The target is a DUF3800 domain-containing protein from Corynebacterium: MGKNADRSVRLCYLDESETTDDSFYTFGALMCSPAQAVNVEEEINELGDQLHSRYSTVLPSQSEFHAVEIFHGKGHWRQIAMADRFDLFSEIVQVIKRQKPIFVTRTIDENLYRARYGTRAFPLHQQTMGYILDEVEKQMRKNYSDDRALIFADEHHSANDSRASLRAARGKALKGKISVALDHIFDTAYFGPSDHSRLLQAVDVCTYFYQKGRFSAPMNNAWARSQVERICSEVDSLLEYEYVWPKQ

The starting design is a 67-residue minibinder: MKKKYTKEELEEMIDSMLPKYPKNPAAIVLALENADVTDEEFDEHLRYLMKKLQELYEEYKELKKKQ

Backbone model:
């Protein structure tokens, strides 16, 4: 039990994604050391600078990387070549892969969830947030039992409910929400905007392509399909755990 | 790049986060891990960091209203 083991911290970046037909709701978590997070931020900023140099009249140097907007060519992304947009996704995933972080997901099958629980179901964000925090705790117990986790997530209107669940789960499980005590999660979760966090943008890309690969129909265009399949395969290589609930 | 940080240097780094916008605190947490402080001081500074991040987020929300 070295001195650094008691002080070691994991930064856990959370993002949610929902299929366009409201069938699957996913939270992803990207878990990394502070040094890994610094490196990811620096390299993604460099990608932003390189892209700005190529498209200086279209994209500002500090452009937010929002996966759904990049993928569909929305706003400023409309003027960026599709090949360059897909290459950006792959480059972001490669930046993440070089740091060897842990990526985990938890997904609710929305149709099965509503059928089973009806009007008694917790809101999707709250329930799925509980599941991903549960998985973060399990990963901490498995791989980082002497460390503590700090939680960072994109802003959401149910943030206060999520903080309350985290506080209640400290030292004990919450039946129906969190299957284990959240003993490794330090203090509370930070909820903030993704437009100034390269790490929240990184987990956004990973979660988007995880969900695209699992729950979206393949694209009709063969070239685009092959690009999506390649990026999804790269994201899958990061994946430590996934679970879709409920079954059946 | 395993720089040791004094307590005073760490406190200055945390305080200098104000008032720009919510920042990824990774560099500050890394400095905390290497700081010349007690375990109790480490916990106190980590809690302070999380509090400051939330305060910066609230300030950022006010800036974002002006767009």

The target site combines strand residues, including Val9, Leu150, Phe152 and Tyr190, with a helical stretch from Pro34 to Glu41. Arg7, Arg148, Glu155, Arg163 and His196 of the target offer further polar partners. All structures and effects here come from computation, not experiment.

Each trial makes replacements in the parent sequence, the best binder so far.

## Trial 1

Binder Ala26, in helix 2, rests against target Ala37, while binder His45 and Leu56, in helix 3, have no steady partners. What does A26G/H45I/L56H do?

Result: Predicted affinity is higher, and this becomes the parent sequence. Gly26 grazes target Leu11, Pro34 and Val38, while the other two positions stay off the interface. Binder Glu33 and Leu46 gain contacts with target Ser8 and Val9, respectively, but no single replacement can be credited.

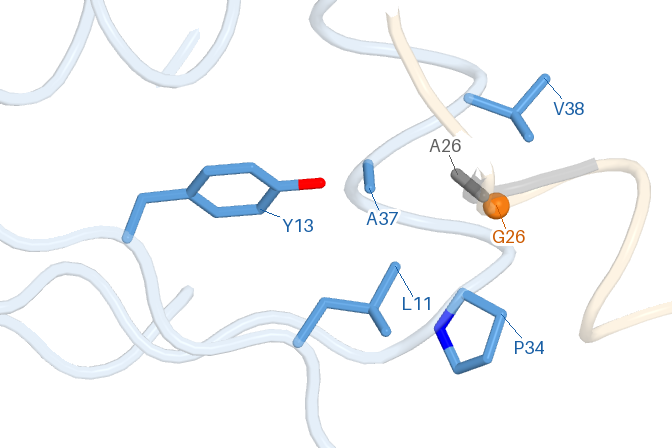
A26G is shown with the old side chain gray, the new orange, and target residues, including Pro34 and Ala37, blue. Only one of the repeated predictions is pictured each time, with dashes for its possible hydrogen bonds; some don't hold up in repeat predictions, and the text doesn't count them.

## Trial 2

Binder Phe42, in helix 3, lies against target Arg7 and Val9. How does F42Y fare?

Result: It underperforms in silico and is dropped. Tyr42 keeps both partners, so the cost may lie in accommodating a hydroxyl near nonpolar surface.

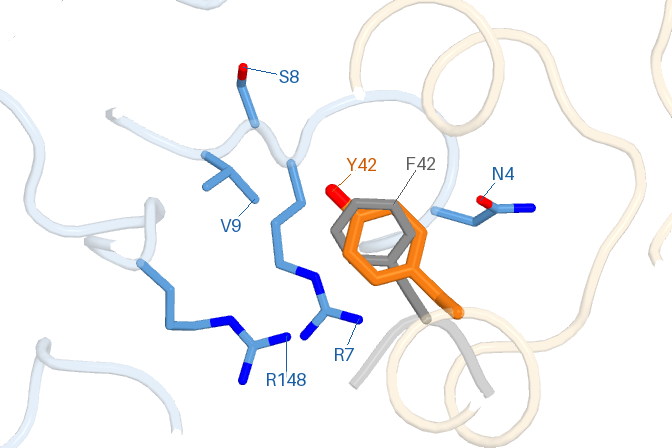
F42Y is shown with target Arg7, Val9 and Arg148.

## Trial 3

Binder loop residue Asn24 hydrogen-bonds to target Tyr13, Glu41 and the Ala37 backbone. What follows from N24F?

Result: Predicted binding is reduced, so Asn24 stays. Phe24 finds no steady partner, probably because its bulky ring cannot replace the amide's hydrogen bonds.

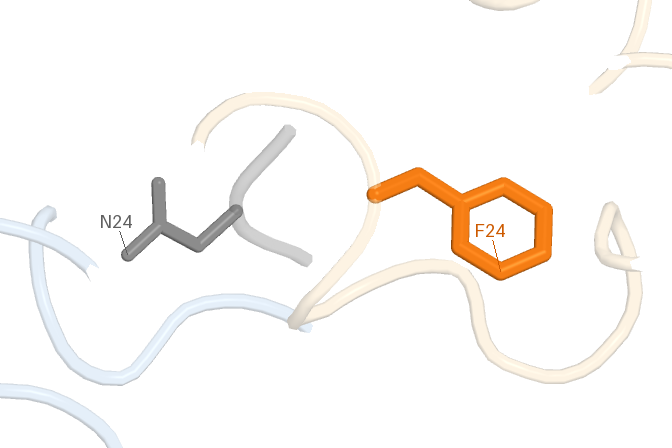
N24F is shown with the old binder overlaid on the new pose and no target residue close enough to draw.

## Trial 4

Binder Gly26 lightly touches target Leu11, Pro34 and Val38, whereas binder Glu55 and His56, in helix 3, lack steady contacts. How does G26A/E55K/H56V compare?

Result: Predicted binding is essentially unchanged, and the parent sequence stands. Ala26 again meets target Ala37. Binder Lys55 and Val56 remain off the interface, which may explain why they are tolerated.

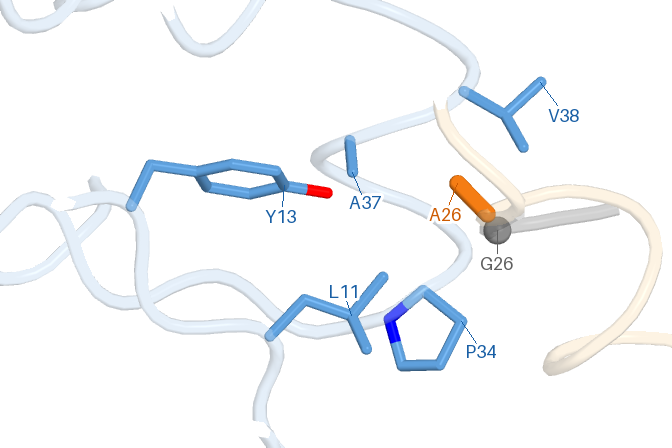
G26A is shown with target Leu11, Pro34, Ala37 and Val38.

## Trial 5

Binder Tyr57, in helix 3, spans target Glu155 and Tyr190 through Pro193. Binder Asp36, in a loop, grazes target Asn4, and binder Lys61, in helix 3, grazes target Glu155. What does D36Y/Y57S/K61H do?

Result: The variant is predicted to bind more weakly and is set aside. Tyr36 reaches target Gly2, His61 hydrogen-bonds to target Glu155, and Ser57 touches target Tyr190 and bonds to the Phe191 backbone. Losing the broad ring at position 57 may outweigh these gains, though that change is not isolated.

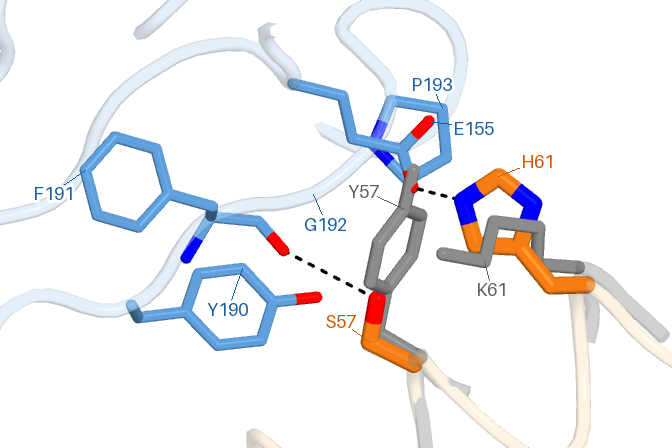
Y57S/K61H is shown with target Glu155 and Tyr190 through Pro193.

## Trial 6

Binder Gly26 sits lightly against target Leu11, Pro34 and Val38. What happens with G26A alone?

Result: Predicted affinity is about the same, and Gly26 stays. Ala26 contacts target Ala37, so a methyl group seems to fit. Glycine alone is therefore unlikely to explain the gain in trial 1.

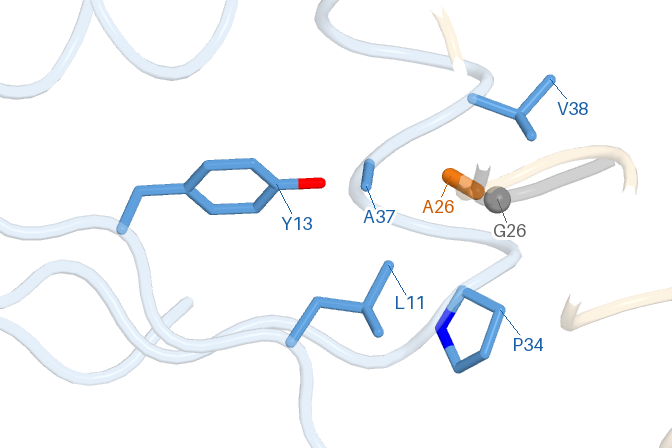
G26A is shown amid target Leu11, Tyr13, Pro34 and Ala37.

## Trial 7

Binder loop residue Lys23 touches target His196 and bonds through its backbone to target Ser197. In helix 3, binder Leu53 meets target Tyr190, and binder Tyr57 covers target Glu155 and Tyr190 through Pro193. How does K23Y/L53E/Y57N fare?

Result: Predicted affinity is lower, and none is kept. Tyr23 retains target His196 but loses the backbone bond, Glu53 still meets target Tyr190, and Asn57 hydrogen-bonds to that tyrosine and touches target Pro193. Reduced nonpolar coverage is a plausible cause, but the effects cannot be separated.

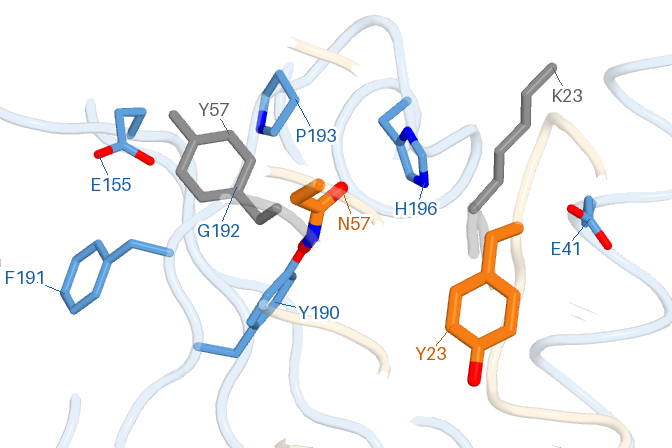
K23Y/Y57N is shown with target Tyr190, Pro193 and His196.

## Trial 8

Binder Tyr60, in helix 3, leans on target Pro193 and His196 and hydrogen-bonds to target Asp195. What does Y60I change?

Result: Predicted binding is about unchanged, and Tyr60 remains. Ile60 only brushes target His196, suggesting that the tyrosine's contacts are dispensable or offset by packing gained elsewhere.

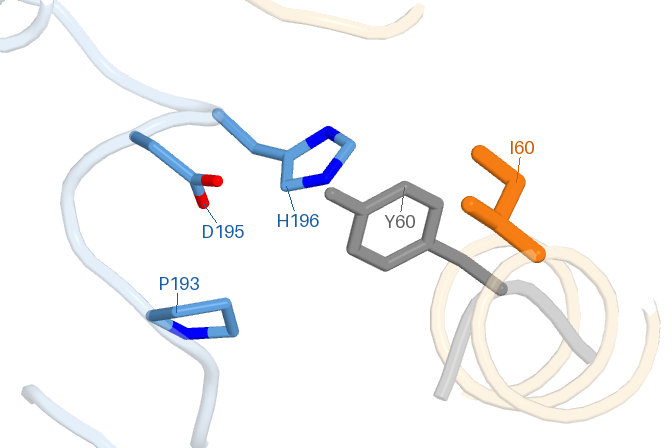
Y60I is shown with target Pro193, Asp195 and His196.

## Trial 9

Binder Gly26 makes glancing contact with target Leu11, Pro34 and Val38. How does G26F compare?

Result: Predicted affinity is far lower, and the replacement is discarded. Phe26 presses against target Leu11, Tyr13 and Phe152, while binder Lys23 and Asn24 lose contacts with target His196 and Tyr13, respectively. The ring probably crowds a spot suited to glycine or alanine, shifting the neighboring loop.

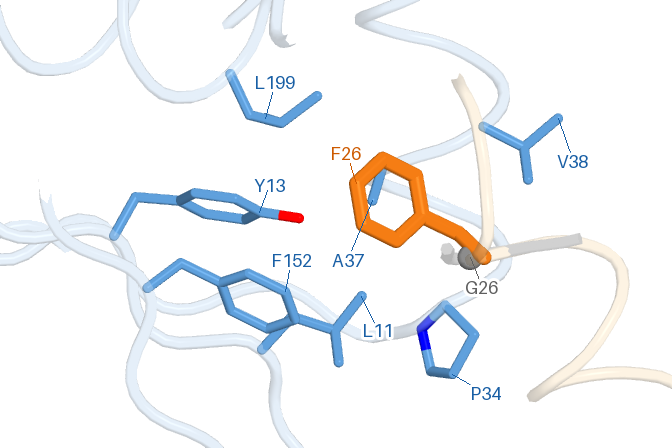
G26F is shown with target Leu11, Tyr13 and Phe152.

## Trial 10

In helix 2, binder Leu30 touches target Pro34 and Ala35, and binder Glu33 hydrogen-bonds to target Ser8 and the Val9 backbone. Binder Leu46, in helix 3, contacts target Val9 and Phe186. What follows from L30Y/E33Y/L46V?

Result: Predicted binding is greatly reduced, so the parent sequence stands. Tyr30 keeps the same partners, Tyr33 shifts to target Arg7 and Ser8, and Val46 trades target Val9 for Leu150. Added bulk and lost contact with target Val9 may both contribute.

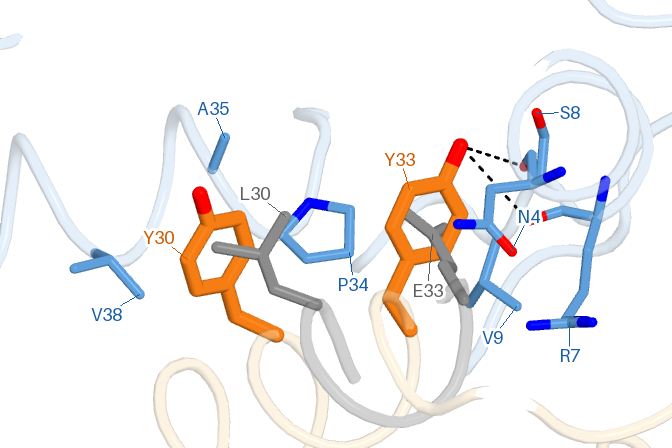
L30Y/E33Y is shown with target Arg7, Ser8, Pro34 and Ala35.

## Trial 11

Binder loop residue Val37 hydrogen-bonds through its backbone to target Arg7. What does V37L do?

Result: It performs about equally in silico and is not adopted. Leu37 keeps the bond, as expected for an interaction that does not use the side chain.

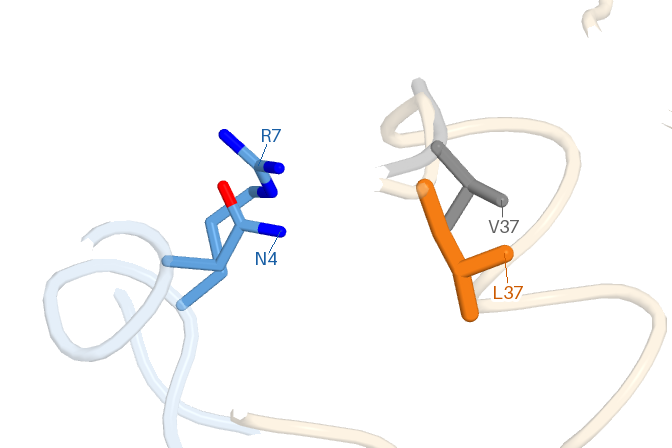
V37L is shown with target Asn4 and Arg7.

## Trial 12

Binder Leu18, in helix 1, has no lasting target contact. How does L18V fare?

Result: Predicted affinity holds roughly level, and Leu18 stays. Val18 is also off the interface, where this conservative exchange seems to matter little.

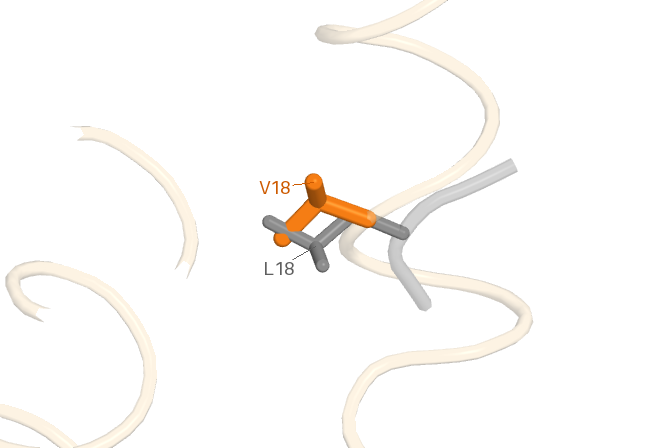
L18V is shown with no target residue near enough to draw.

## Trial 13

Binder Gln54, in helix 3, hydrogen-bonds to target Arg163 and the Phe191 backbone while resting on target Tyr190. What happens with Q54Y?

Result: The variant is predicted to bind much more weakly and is dropped. Tyr54 merely grazes target Arg163 and Tyr190. Glutamine's flexible amide can donate and accept hydrogen bonds in a geometry that the rigid ring probably cannot match.

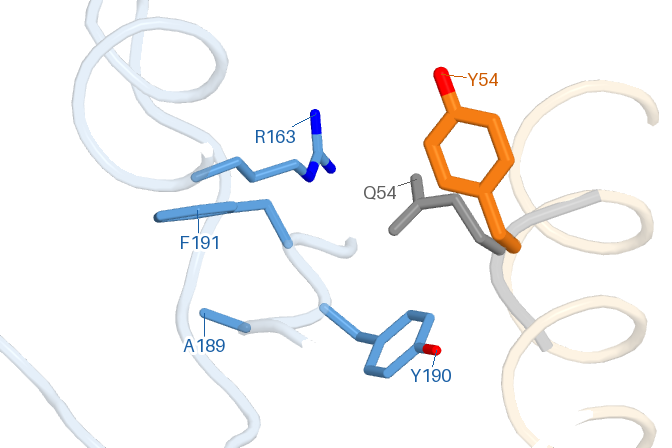
Q54Y is shown with target Arg163, Tyr190 and Phe191.

## Trial 14

Binder Leu53 lies against target Tyr190. What is the effect of L53A?

Result: It underperforms in silico, so Leu53 remains. Ala53 still touches the same ring, but a methyl group likely buries less of it than leucine does.

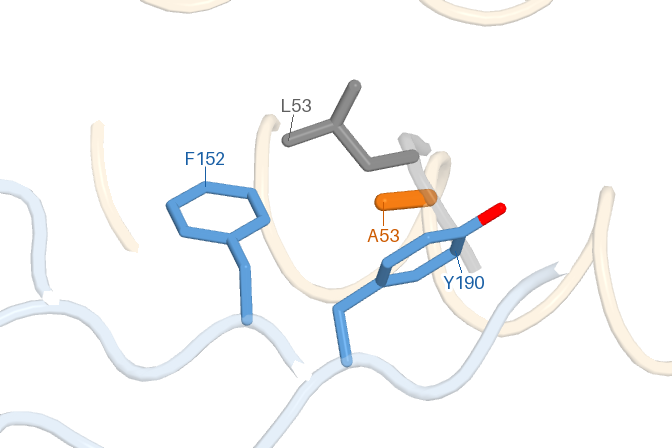
L53A is shown with target Phe152 and Tyr190.

## Trial 15

Binder Asn24 bonds to target Tyr13, Glu41 and Ala37. Binder Ala27, in helix 2, grazes target Val38, and the backbone of binder Val37 bonds to target Arg7. How does N24H/A27F/V37L compare?

Result: Predicted affinity is lower, and the set is not kept. His24 touches target Glu41 without hydrogen bonding, Phe27 rests on target Val38, and Leu37 keeps its backbone bond. Since V37L alone is neutral, the lost bonds at position 24 are a likely cause, although A27F may contribute.

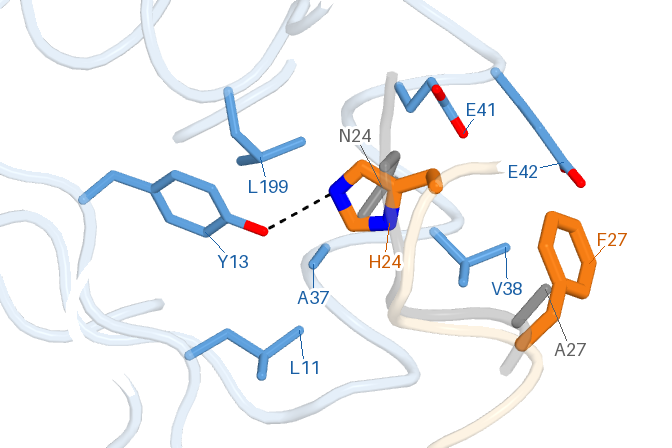
N24H/A27F is shown with target Tyr13, Val38 and Glu41.

## Trial 16

Binder Lys23 contacts target His196 and Ser197; binder Asn24 bonds to target Tyr13, Glu41 and Ala37; binder Gln54 bonds to target Arg163 and Phe191. What does K23T/N24V/Q54Y do?

Result: Predicted binding is reduced, leaving the parent sequence in place. Thr23 bonds to the backbone of target His196, Val24 skims target Glu41, and Tyr54 lies against target Arg163. Losing both amides probably hurts. The new contacts might explain why the drop is smaller than with Q54Y alone.

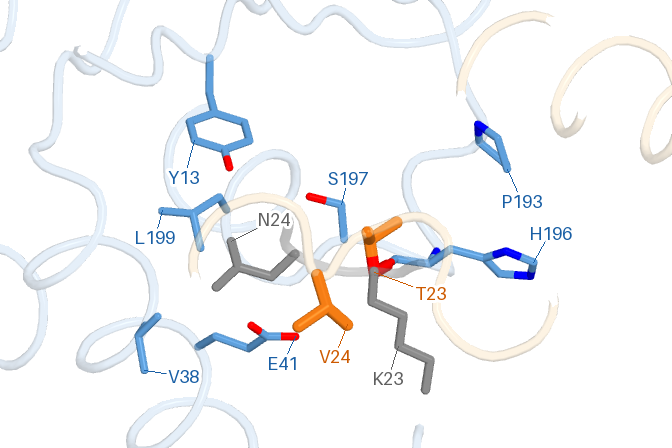
K23T/N24V is shown with target Glu41, His196 and Ser197.

## Trial 17

Binder Glu33 touches target Ser8 and hydrogen-bonds to it and to the backbone of target Val9. How does E33L fare?

Result: Predicted binding is essentially unchanged, and Glu33 stays. Leu33 keeps contact with target Ser8 without either bond, suggesting that those bonds add little net benefit.

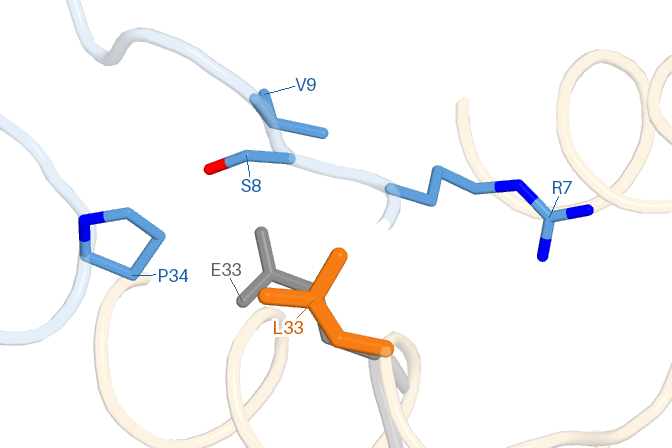
E33L is shown with target Ser8, Val9 and Pro34.

## Trial 18

Binder loop residue Pro22 just brushes target His196. What follows from P22A?

Result: It outperforms the parent sequence in silico and is carried forward. Ala22 has no steady target contact. Elsewhere, binder Ala35 gains a backbone bond to target Arg7, and binder Leu46 and Tyr57 reach target Leu150 and His196, respectively, though other contacts lapse, including binder Asn24's bond to target Tyr13. Removing proline's backbone constraint may let the binder settle differently.

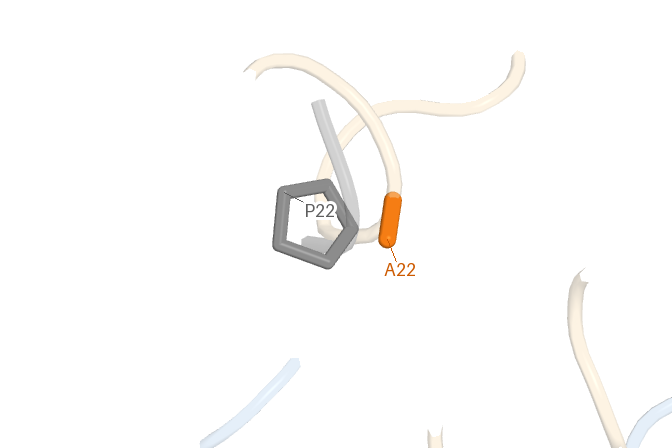
P22A is shown with no target residue within drawing range.

## The resulting design

The best design carries P22A/A26G/H45I/L56H and is predicted to bind far more tightly than the starting design: MKKKYTKEELEEMIDSMLPKYAKNPGAIVLALENADVTDEEFDEILRYLMKKLQEHYEEYKELKKKQ

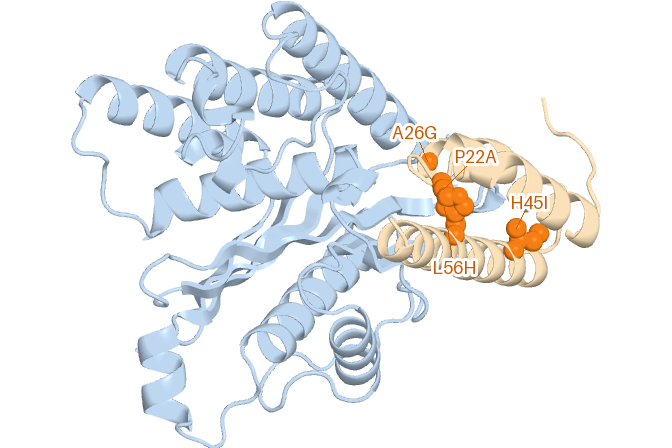
The final complex shows the target in pale blue and the binder in pale orange, with side chains that differ from the start as orange spheres.

## What this target wants

The predictions favor a binder whose helix 3 covers the region around target Tyr190. Single replacements support glutamine at binder position 54, bonding to target Arg163 and the Phe191 backbone, and a leucine-sized nonpolar side chain at 53. Tyrosine at 57 also appears valuable, though it is changed only in combination. Binder Leu46 and Met50 add modelled nonpolar packing, and binder Asp39, Asp43 and Lys61 form salt bridges with target Arg7, Arg148 and Glu155, respectively; none of these is tested alone.

Elsewhere on the binder, the predictions favor asparagine at 24 facing target Glu41, glycine or alanine at 26, phenylalanine over tyrosine at 42, and alanine over proline at 22. Positions 18, 33, 37 and 60 tolerate the aliphatic replacements tried. The clearest things to avoid are aromatic rings at the tight position 26 or in place of the hydrogen-bonding amides at 24 and 54.